# Minibinder mutations against arabinose 5-phosphate isomerase KdsD

The target was arabinose 5-phosphate isomerase KdsD from Alphaproteobacteria.

Target sequence: MTITAILRGKGHDIVAAAPDDPVRKAVALLAEHRIGAVPVVEGGDVLGVFSERDLVYCLRAGDTDVLDRPVRDVMTAPAVTVSPADPVMGALSLMTRRRIRHLPVLENGRMIGLVSIGDLVKYRIERVEADAAAMRDYIQQA

Starting minibinder sequence: HLSPGEAFSRFMERMREAHAIFIRLLREVAGGSVSPREAARRLARLMETYRDPMQDPDYRELAEQLREYLEAQIAAE

All structures and outcomes here were computed rather than measured, so every effect on binding is a prediction.

## Trial 1: R27L

The binder bearing R27L was predicted to outperform the starting design, which served as the first baseline. Arg27, in binder helix 1, had rested against target Val27. Leucine kept that contact and also reached target Leu67. Both partners are aliphatic and offer nothing to balance a charge, so a nonpolar side chain probably suited them better than arginine did. R27L was carried forward into the baseline.

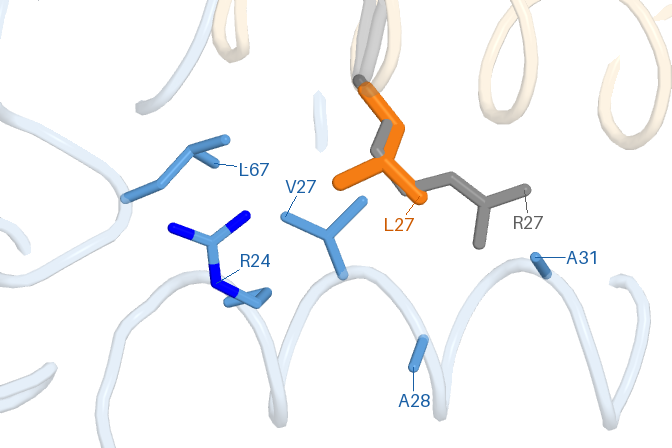
R27L near target Arg24, Val27, Ala28, Ala31 and Leu67, with the old side chain in gray, the new one in orange and target residues in blue. Throughout, dashed lines are the polar contacts of just the one model drawn; only those that persist from model to model count as bonds in the text.

## Trial 2: F8D

Against the baseline, the F8D variant lost on predicted affinity. In helix 1, the ring of binder Phe8 had lain across target Gly118, Val121, Lys122 and Ile125, whereas aspartate only grazed Ile125. The backbone hydrogen bond between binder Gly5 and target Glu129 also disappeared, although binder Glu61 gained a salt bridge to target Arg53. A short, charged side chain probably could not replace the ring's broad hydrophobic cover. Phe8 was retained.

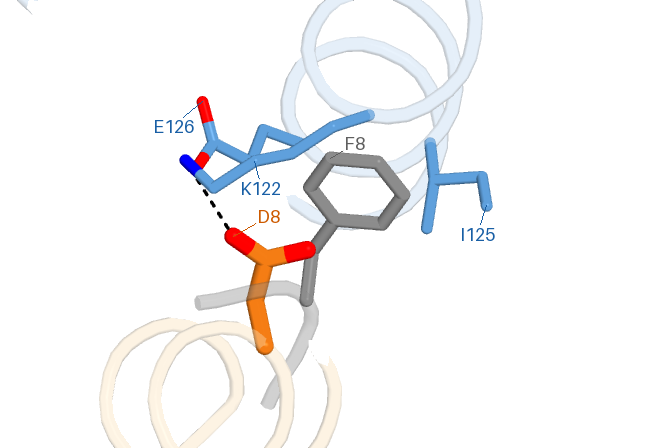
F8D near target Lys122, Ile125 and Glu126, with the old binder superimposed on the new pose.

## Trial 3: F22R

F22R was predicted to be unfavorable for binding. Binder Phe22, in helix 1, had leaned on target Glu52 and Val56. Arginine stayed against Glu52 and formed a salt bridge with it but gave up Val56, while binder Pro4 lost contact with target Glu129. The charge pair apparently did not repay the lost nonpolar packing and the cost of drawing charged groups out of water. The baseline kept Phe22.

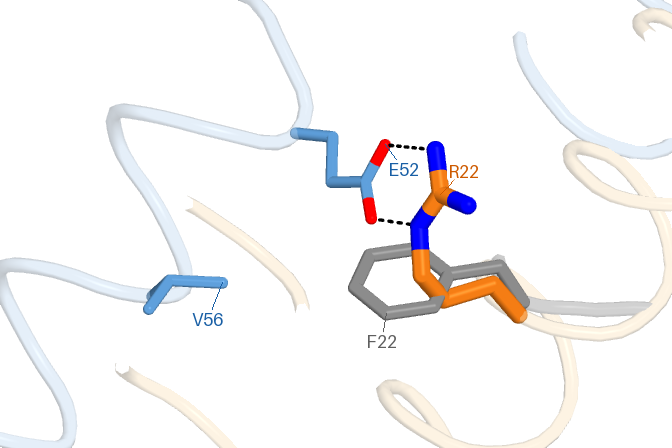
F22R with target Glu52 and Val56.

## Trial 4: M12Q

The binder bearing M12Q was predicted to perform like the baseline. Met12, in binder helix 1, had sat against target Gly118. Glutamine, similar in length but polar at its tip, made a hydrogen bond to the backbone of that glycine. The exchange of packing for a hydrogen bond seemed roughly even, and the mutation was not kept.

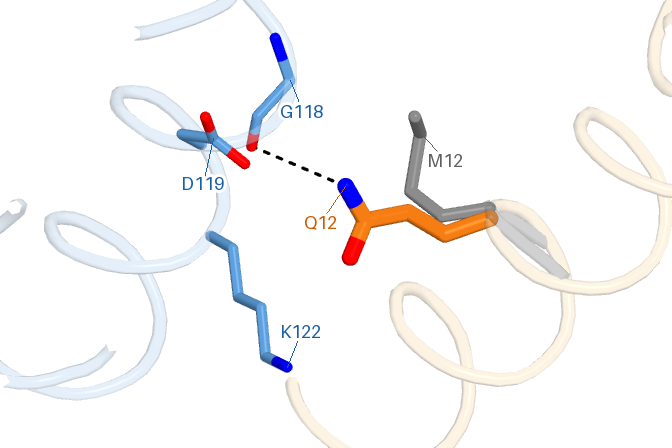
M12Q with target Gly118, Asp119 and Lys122.

## Trial 5: S9D

The S9D variant tied with the baseline on computed affinity. Binder Ser9, in helix 1, had only brushed target Lys122, and aspartate turned this into a salt bridge. Elsewhere, packing was lost between binder Met12 and target Gly118 and between binder Asp58 and target Arg101. Those losses may have offset the bridge, or the bridge may have been worth little in competition with water. Ser9 stayed.

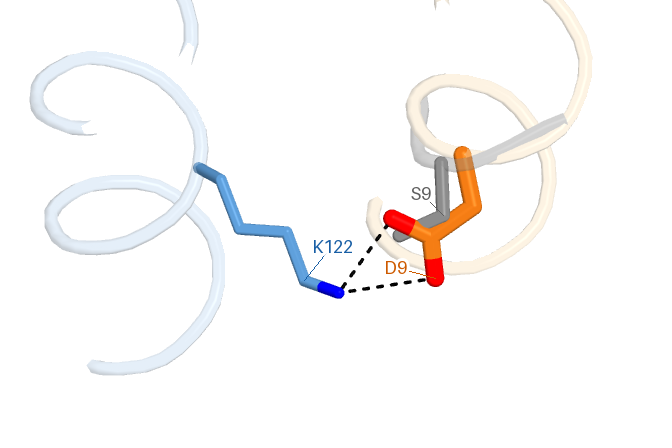
S9D beside target Lys122.

## Trial 6: S9R

S9R was neutral for predicted binding. Arginine found no stable partner on the target, giving up serine's marginal contact with target Lys122. Since neither charge changed the outcome, binder position 9 appeared to contribute little. The baseline was unchanged.

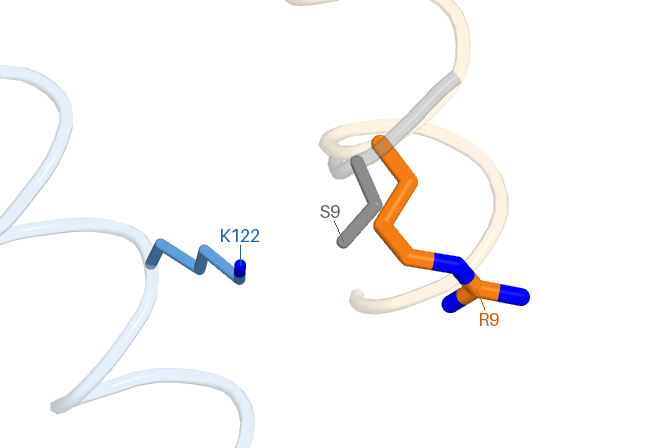
S9R beside target Lys122.

## Trial 7: Q65E

With Q65E, the binder was expected to bind about as well as the baseline. Gln65, in binder helix 4, had lain alongside target Arg60. Glutamate formed a salt bridge with that arginine and also touched target Tyr57. The charges were complementary, but binder Glu68 already paired with Arg60 in the baseline, which may have limited the value of another acid. The mutation was not adopted.

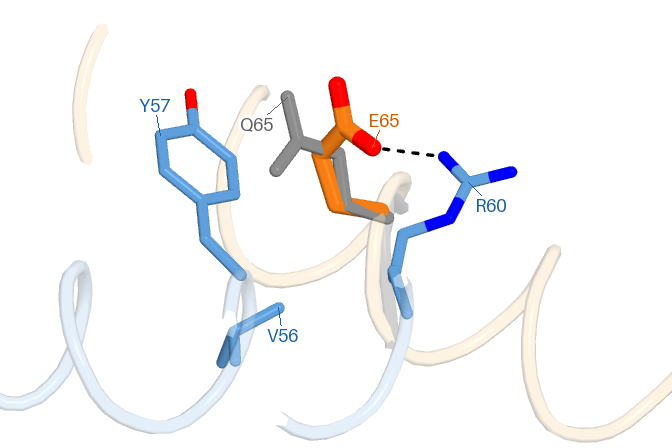
Q65E with target Val56, Tyr57 and Arg60.

## Trial 8: Q65M

Against the baseline, the Q65M variant drew level on modelled affinity. Where glutamine had met target Arg60, the flexible, nonpolar methionine spread over target Val56, Tyr57 and Arg60. Binder Glu61 also gained a salt bridge to target Arg53. The contacts did not explain why these additions brought no benefit. Position 65 had tolerated both an acidic and a hydrophobic replacement, and Gln65 remained.

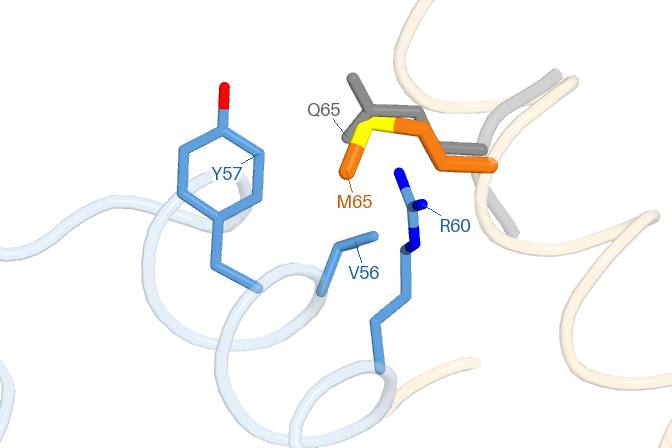
Q65M with target Val56, Tyr57 and Arg60.

## Trial 9: G5K

G5K was computed to be neutral for binding. Binder Gly5, near the start of helix 1, had made a backbone hydrogen bond to target Glu129. Lysine preserved the bond and lay against target Glu126 and Glu129, without forming a salt bridge to either. Meanwhile, binder Pro4 lost its contact with Glu129, so the mutation may simply have redistributed the packing at this end of the helix. It was not carried forward.

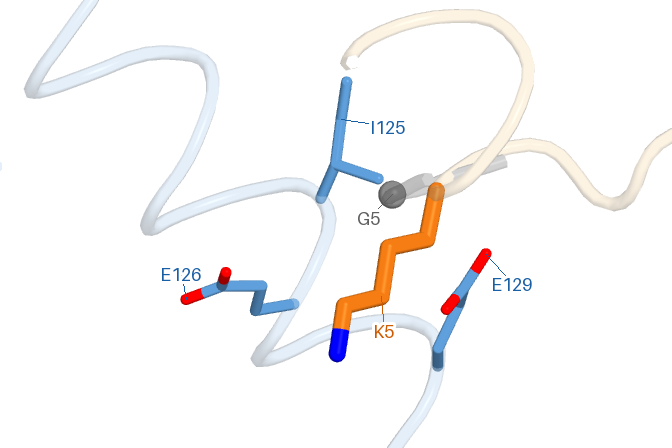
G5K with target Ile125, Glu126 and Glu129.

## Trial 10: A20M

The binder carrying A20M matched the baseline in predicted binding. Ala20, in binder helix 1, had scarcely reached target Arg34. The longer methionine settled against target Ala31 and Arg34, but binder Ile23 lost its own contact with Ala31. One side chain seemed to have taken over surface from another with no net gain, and Ala20 was kept.

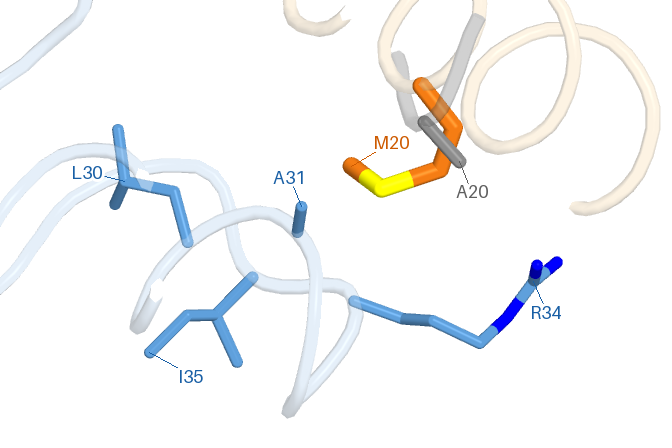
A20M with target Leu30, Ala31, Arg34 and Ile35.

## Trial 11: E68S

On predicted affinity, the E68S variant tied with the baseline. Binder Glu68, in helix 4, had formed a salt bridge with target Arg60, and serine made a hydrogen bond to the same residue. A small polar group appeared to serve as well as a full negative charge here. Glu68 stayed in the baseline.

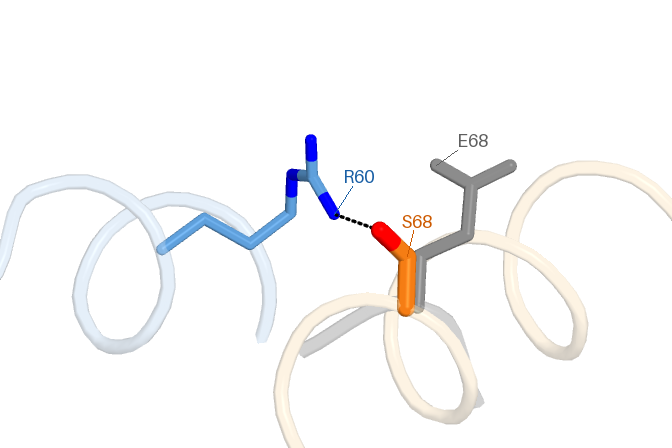
E68S beside target Arg60.

## Trial 12: A20L

A20L had a neutral effect on modelled binding. Leucine traded alanine's faint contact with target Arg34 for packing against target Ala31, while binder Asp58 no longer nestled against target Arg101. As with methionine, there seemed to be room for a larger hydrophobic side chain at binder position 20 but no reward for it. The mutation was set aside.

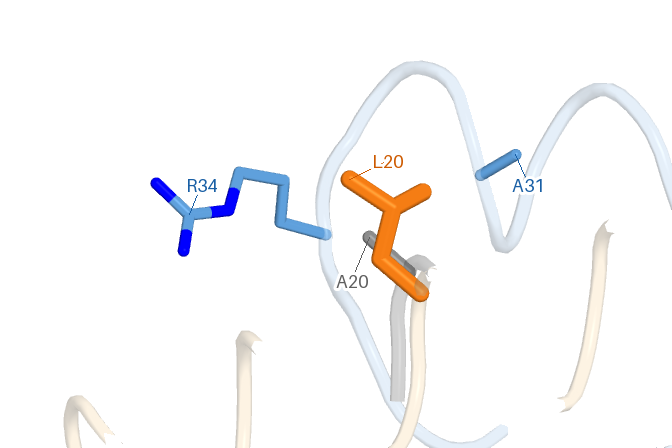
A20L with target Ala31 and Arg34.

## Trial 13: R16E

The binder bearing R16E was predicted to perform on a par with the baseline. Arg16, in binder helix 1, had made only glancing contact with target Arg34, and glutamate did the same. Reversing the charge near an arginine could in principle turn repulsion into attraction, but no salt bridge formed. The residues were probably too loosely associated for charge to matter much, and Arg16 was retained.

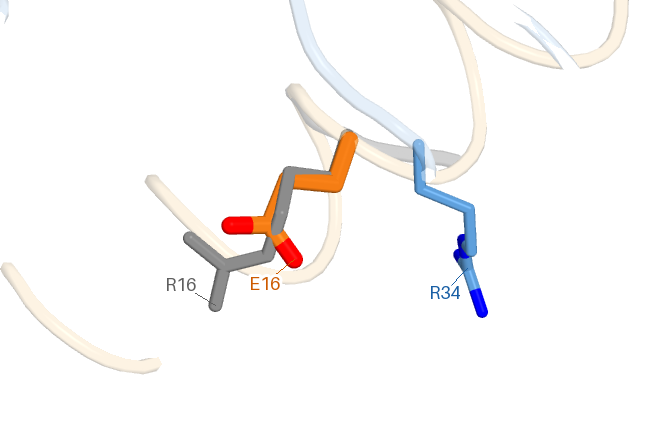
R16E beside target Arg34.

## Trial 14: D56Q

Against the baseline, the D56Q variant came out even on computed affinity. Asp56, in a binder loop, had formed a salt bridge with target Arg101, whereas glutamine made no lasting contact with the target. Binder Gln65 gained a hydrogen bond to target Arg60, and binder Met12 lost contact with target Gly118. The bridge appeared dispensable, perhaps because binder Asp58 also paired with Arg101. The baseline did not change.

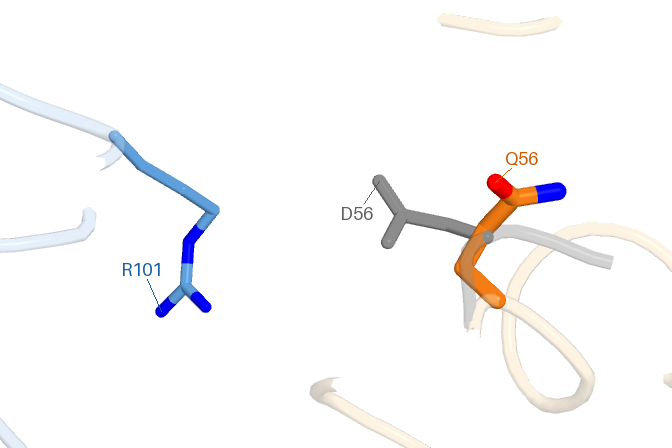
D56Q beside target Arg101.

## Trial 15: A30L

A30L was unfavorable for predicted binding. Binder Ala30, toward the end of helix 1, had fitted against target Leu67. Leucine reached target Leu55, Leu59, Val66 and Leu67, and binder Val29 gained a contact with Leu59. These pairings were chemically well matched, so the contacts alone did not explain the loss. The larger side chain may have crowded a spot where the helix already sat close to the target. Ala30 was kept.

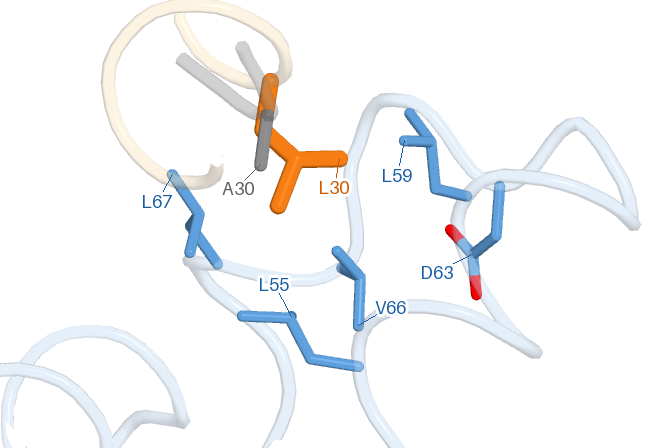
A30L with target Leu55, Leu59, Asp63, Val66 and Leu67.

## Trial 16: I23A

The binder bearing I23A outperformed the baseline in predicted binding. Ile23, in binder helix 1, had touched target Leu30, Ala31 and Glu52. Alanine kept Leu30 and Ala31 but no longer reached Glu52, and binder Leu27 gained a contact with target Arg24. Removing the branched side chain may have let the helix seat more comfortably, and alanine's strong preference for helices could also have helped. I23A joined R27L in the baseline.

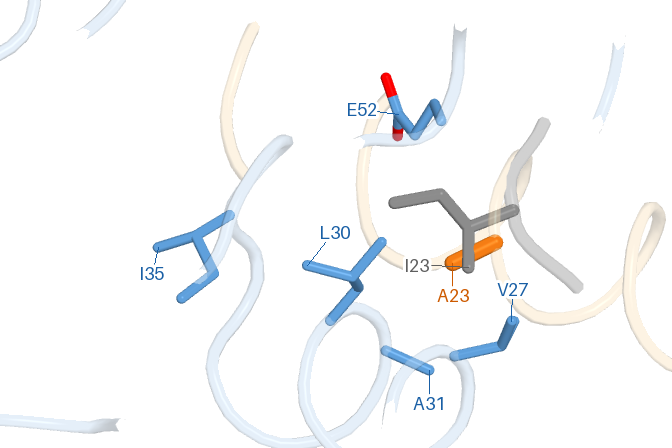
I23A with target Val27, Leu30, Ala31, Ile35 and Glu52.

## Trial 17: E17G

Against the updated baseline, the E17G variant tied on predicted affinity. Binder Glu17, in helix 1, had only skimmed target Arg34, as did glycine. Binder Pro4 lost its contact with target Glu129. Glycine tends to destabilize helices, but no cost was evident here, and the glutamate side chain seemed to add little to the interface. The mutation was not kept.

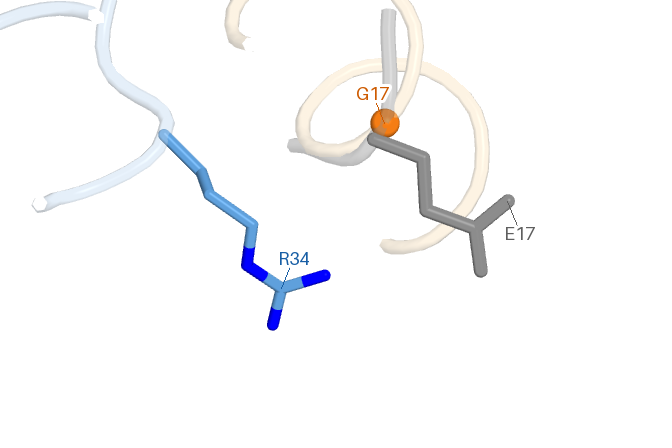
E17G beside target Arg34.

## Trial 18: P4E

P4E was expected to be neutral for binding. Pro4, at the start of binder helix 1, had rested on target Glu129. Glutamate made a backbone hydrogen bond to that residue but also brought its own negative charge close to it. The bond and the repulsion may have cancelled, or this end of the helix may have mattered little. Pro4 remained.

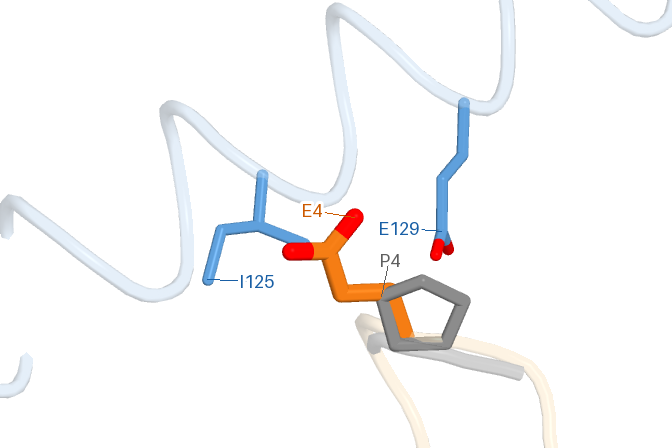
P4E with target Ile125 and Glu129.

## Trial 19: A30W

The binder bearing A30W was predicted to underperform the baseline by a wide margin. Tryptophan kept alanine's contact with target Leu67 and added target Leu59, but binder Leu26 lost its hold on target Glu52 and Val56. Further along the helix, binder Ala20 met target Ala31, and binder Arg16 no longer sat close to target Arg34. These scattered changes suggested that the bulky ring had displaced helix 1, in keeping with the smaller penalty for leucine at the same position. The mutation was rejected.

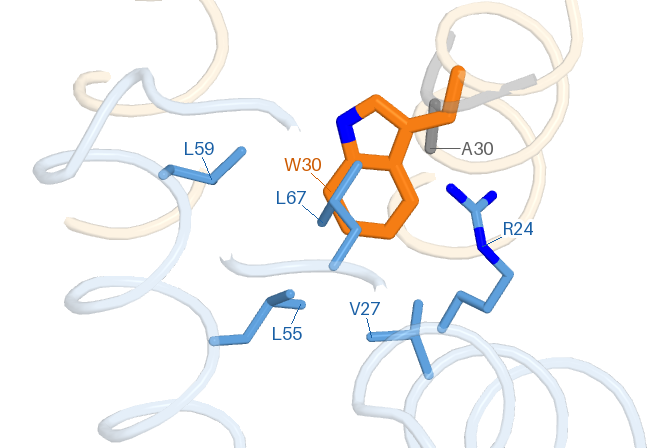
A30W near target Arg24, Val27, Leu55, Leu59 and Leu67, with the old binder superimposed on the new pose.

## Final design: R27L+I23A

The best design overall carried R27L+I23A and was predicted to bind far better than the starting design.

Final sequence: HLSPGEAFSRFMERMREAHAIFARLLLEVAGGSVSPREAARRLARLMETYRDPMQDPDYRELAEQLREYLEAQIAAE

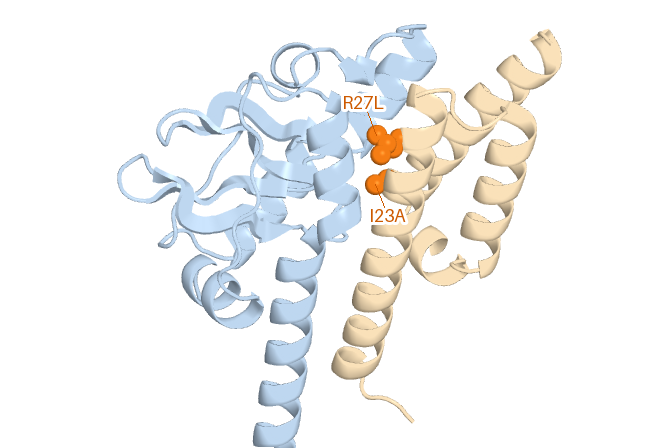
The whole final complex, with the target in pale blue, the binder in pale orange and the side chains of R27L+I23A as orange spheres.

## What the predictions favored against KdsD

The predictions favored a largely hydrophobic face on binder helix 1, with each side chain sized to its site. Binder Phe8 covered target Gly118, Val121, Lys122 and Ile125, and binder Phe22 lay against target Glu52 and Val56. Both rings did better than the charged replacements tried. Binder Leu26, never mutated, met target Glu52, Leu55 and Val56. At binder position 27, leucine was preferred to arginine beside target Val27 and Leu67. Alanine was preferred at binder position 23, facing target Leu30 and Ala31, and at binder position 30, facing target Leu67.

Other contacts completed the final model but were not tested by mutation. Binder His19 made a hydrogen bond to target Glu52, binder Glu13 paired with target Arg34, and binder Asp58 paired with target Arg99 and Arg101. In helix 4, binder Leu62 touched target Glu52, Arg53 and Val56, and binder Tyr69 touched target Leu59 and Arg60.

Binder positions 4, 5, 9, 12, 16, 17, 20, 56, 65 and 68 tolerated the substitutions tried, and added salt bridges or wider packing there brought no clear predicted gain. The changes to avoid were charge in place of binder Phe8 or Phe22, even with a salt bridge on offer, and bulk at binder positions 23 and 30, above all tryptophan at 30.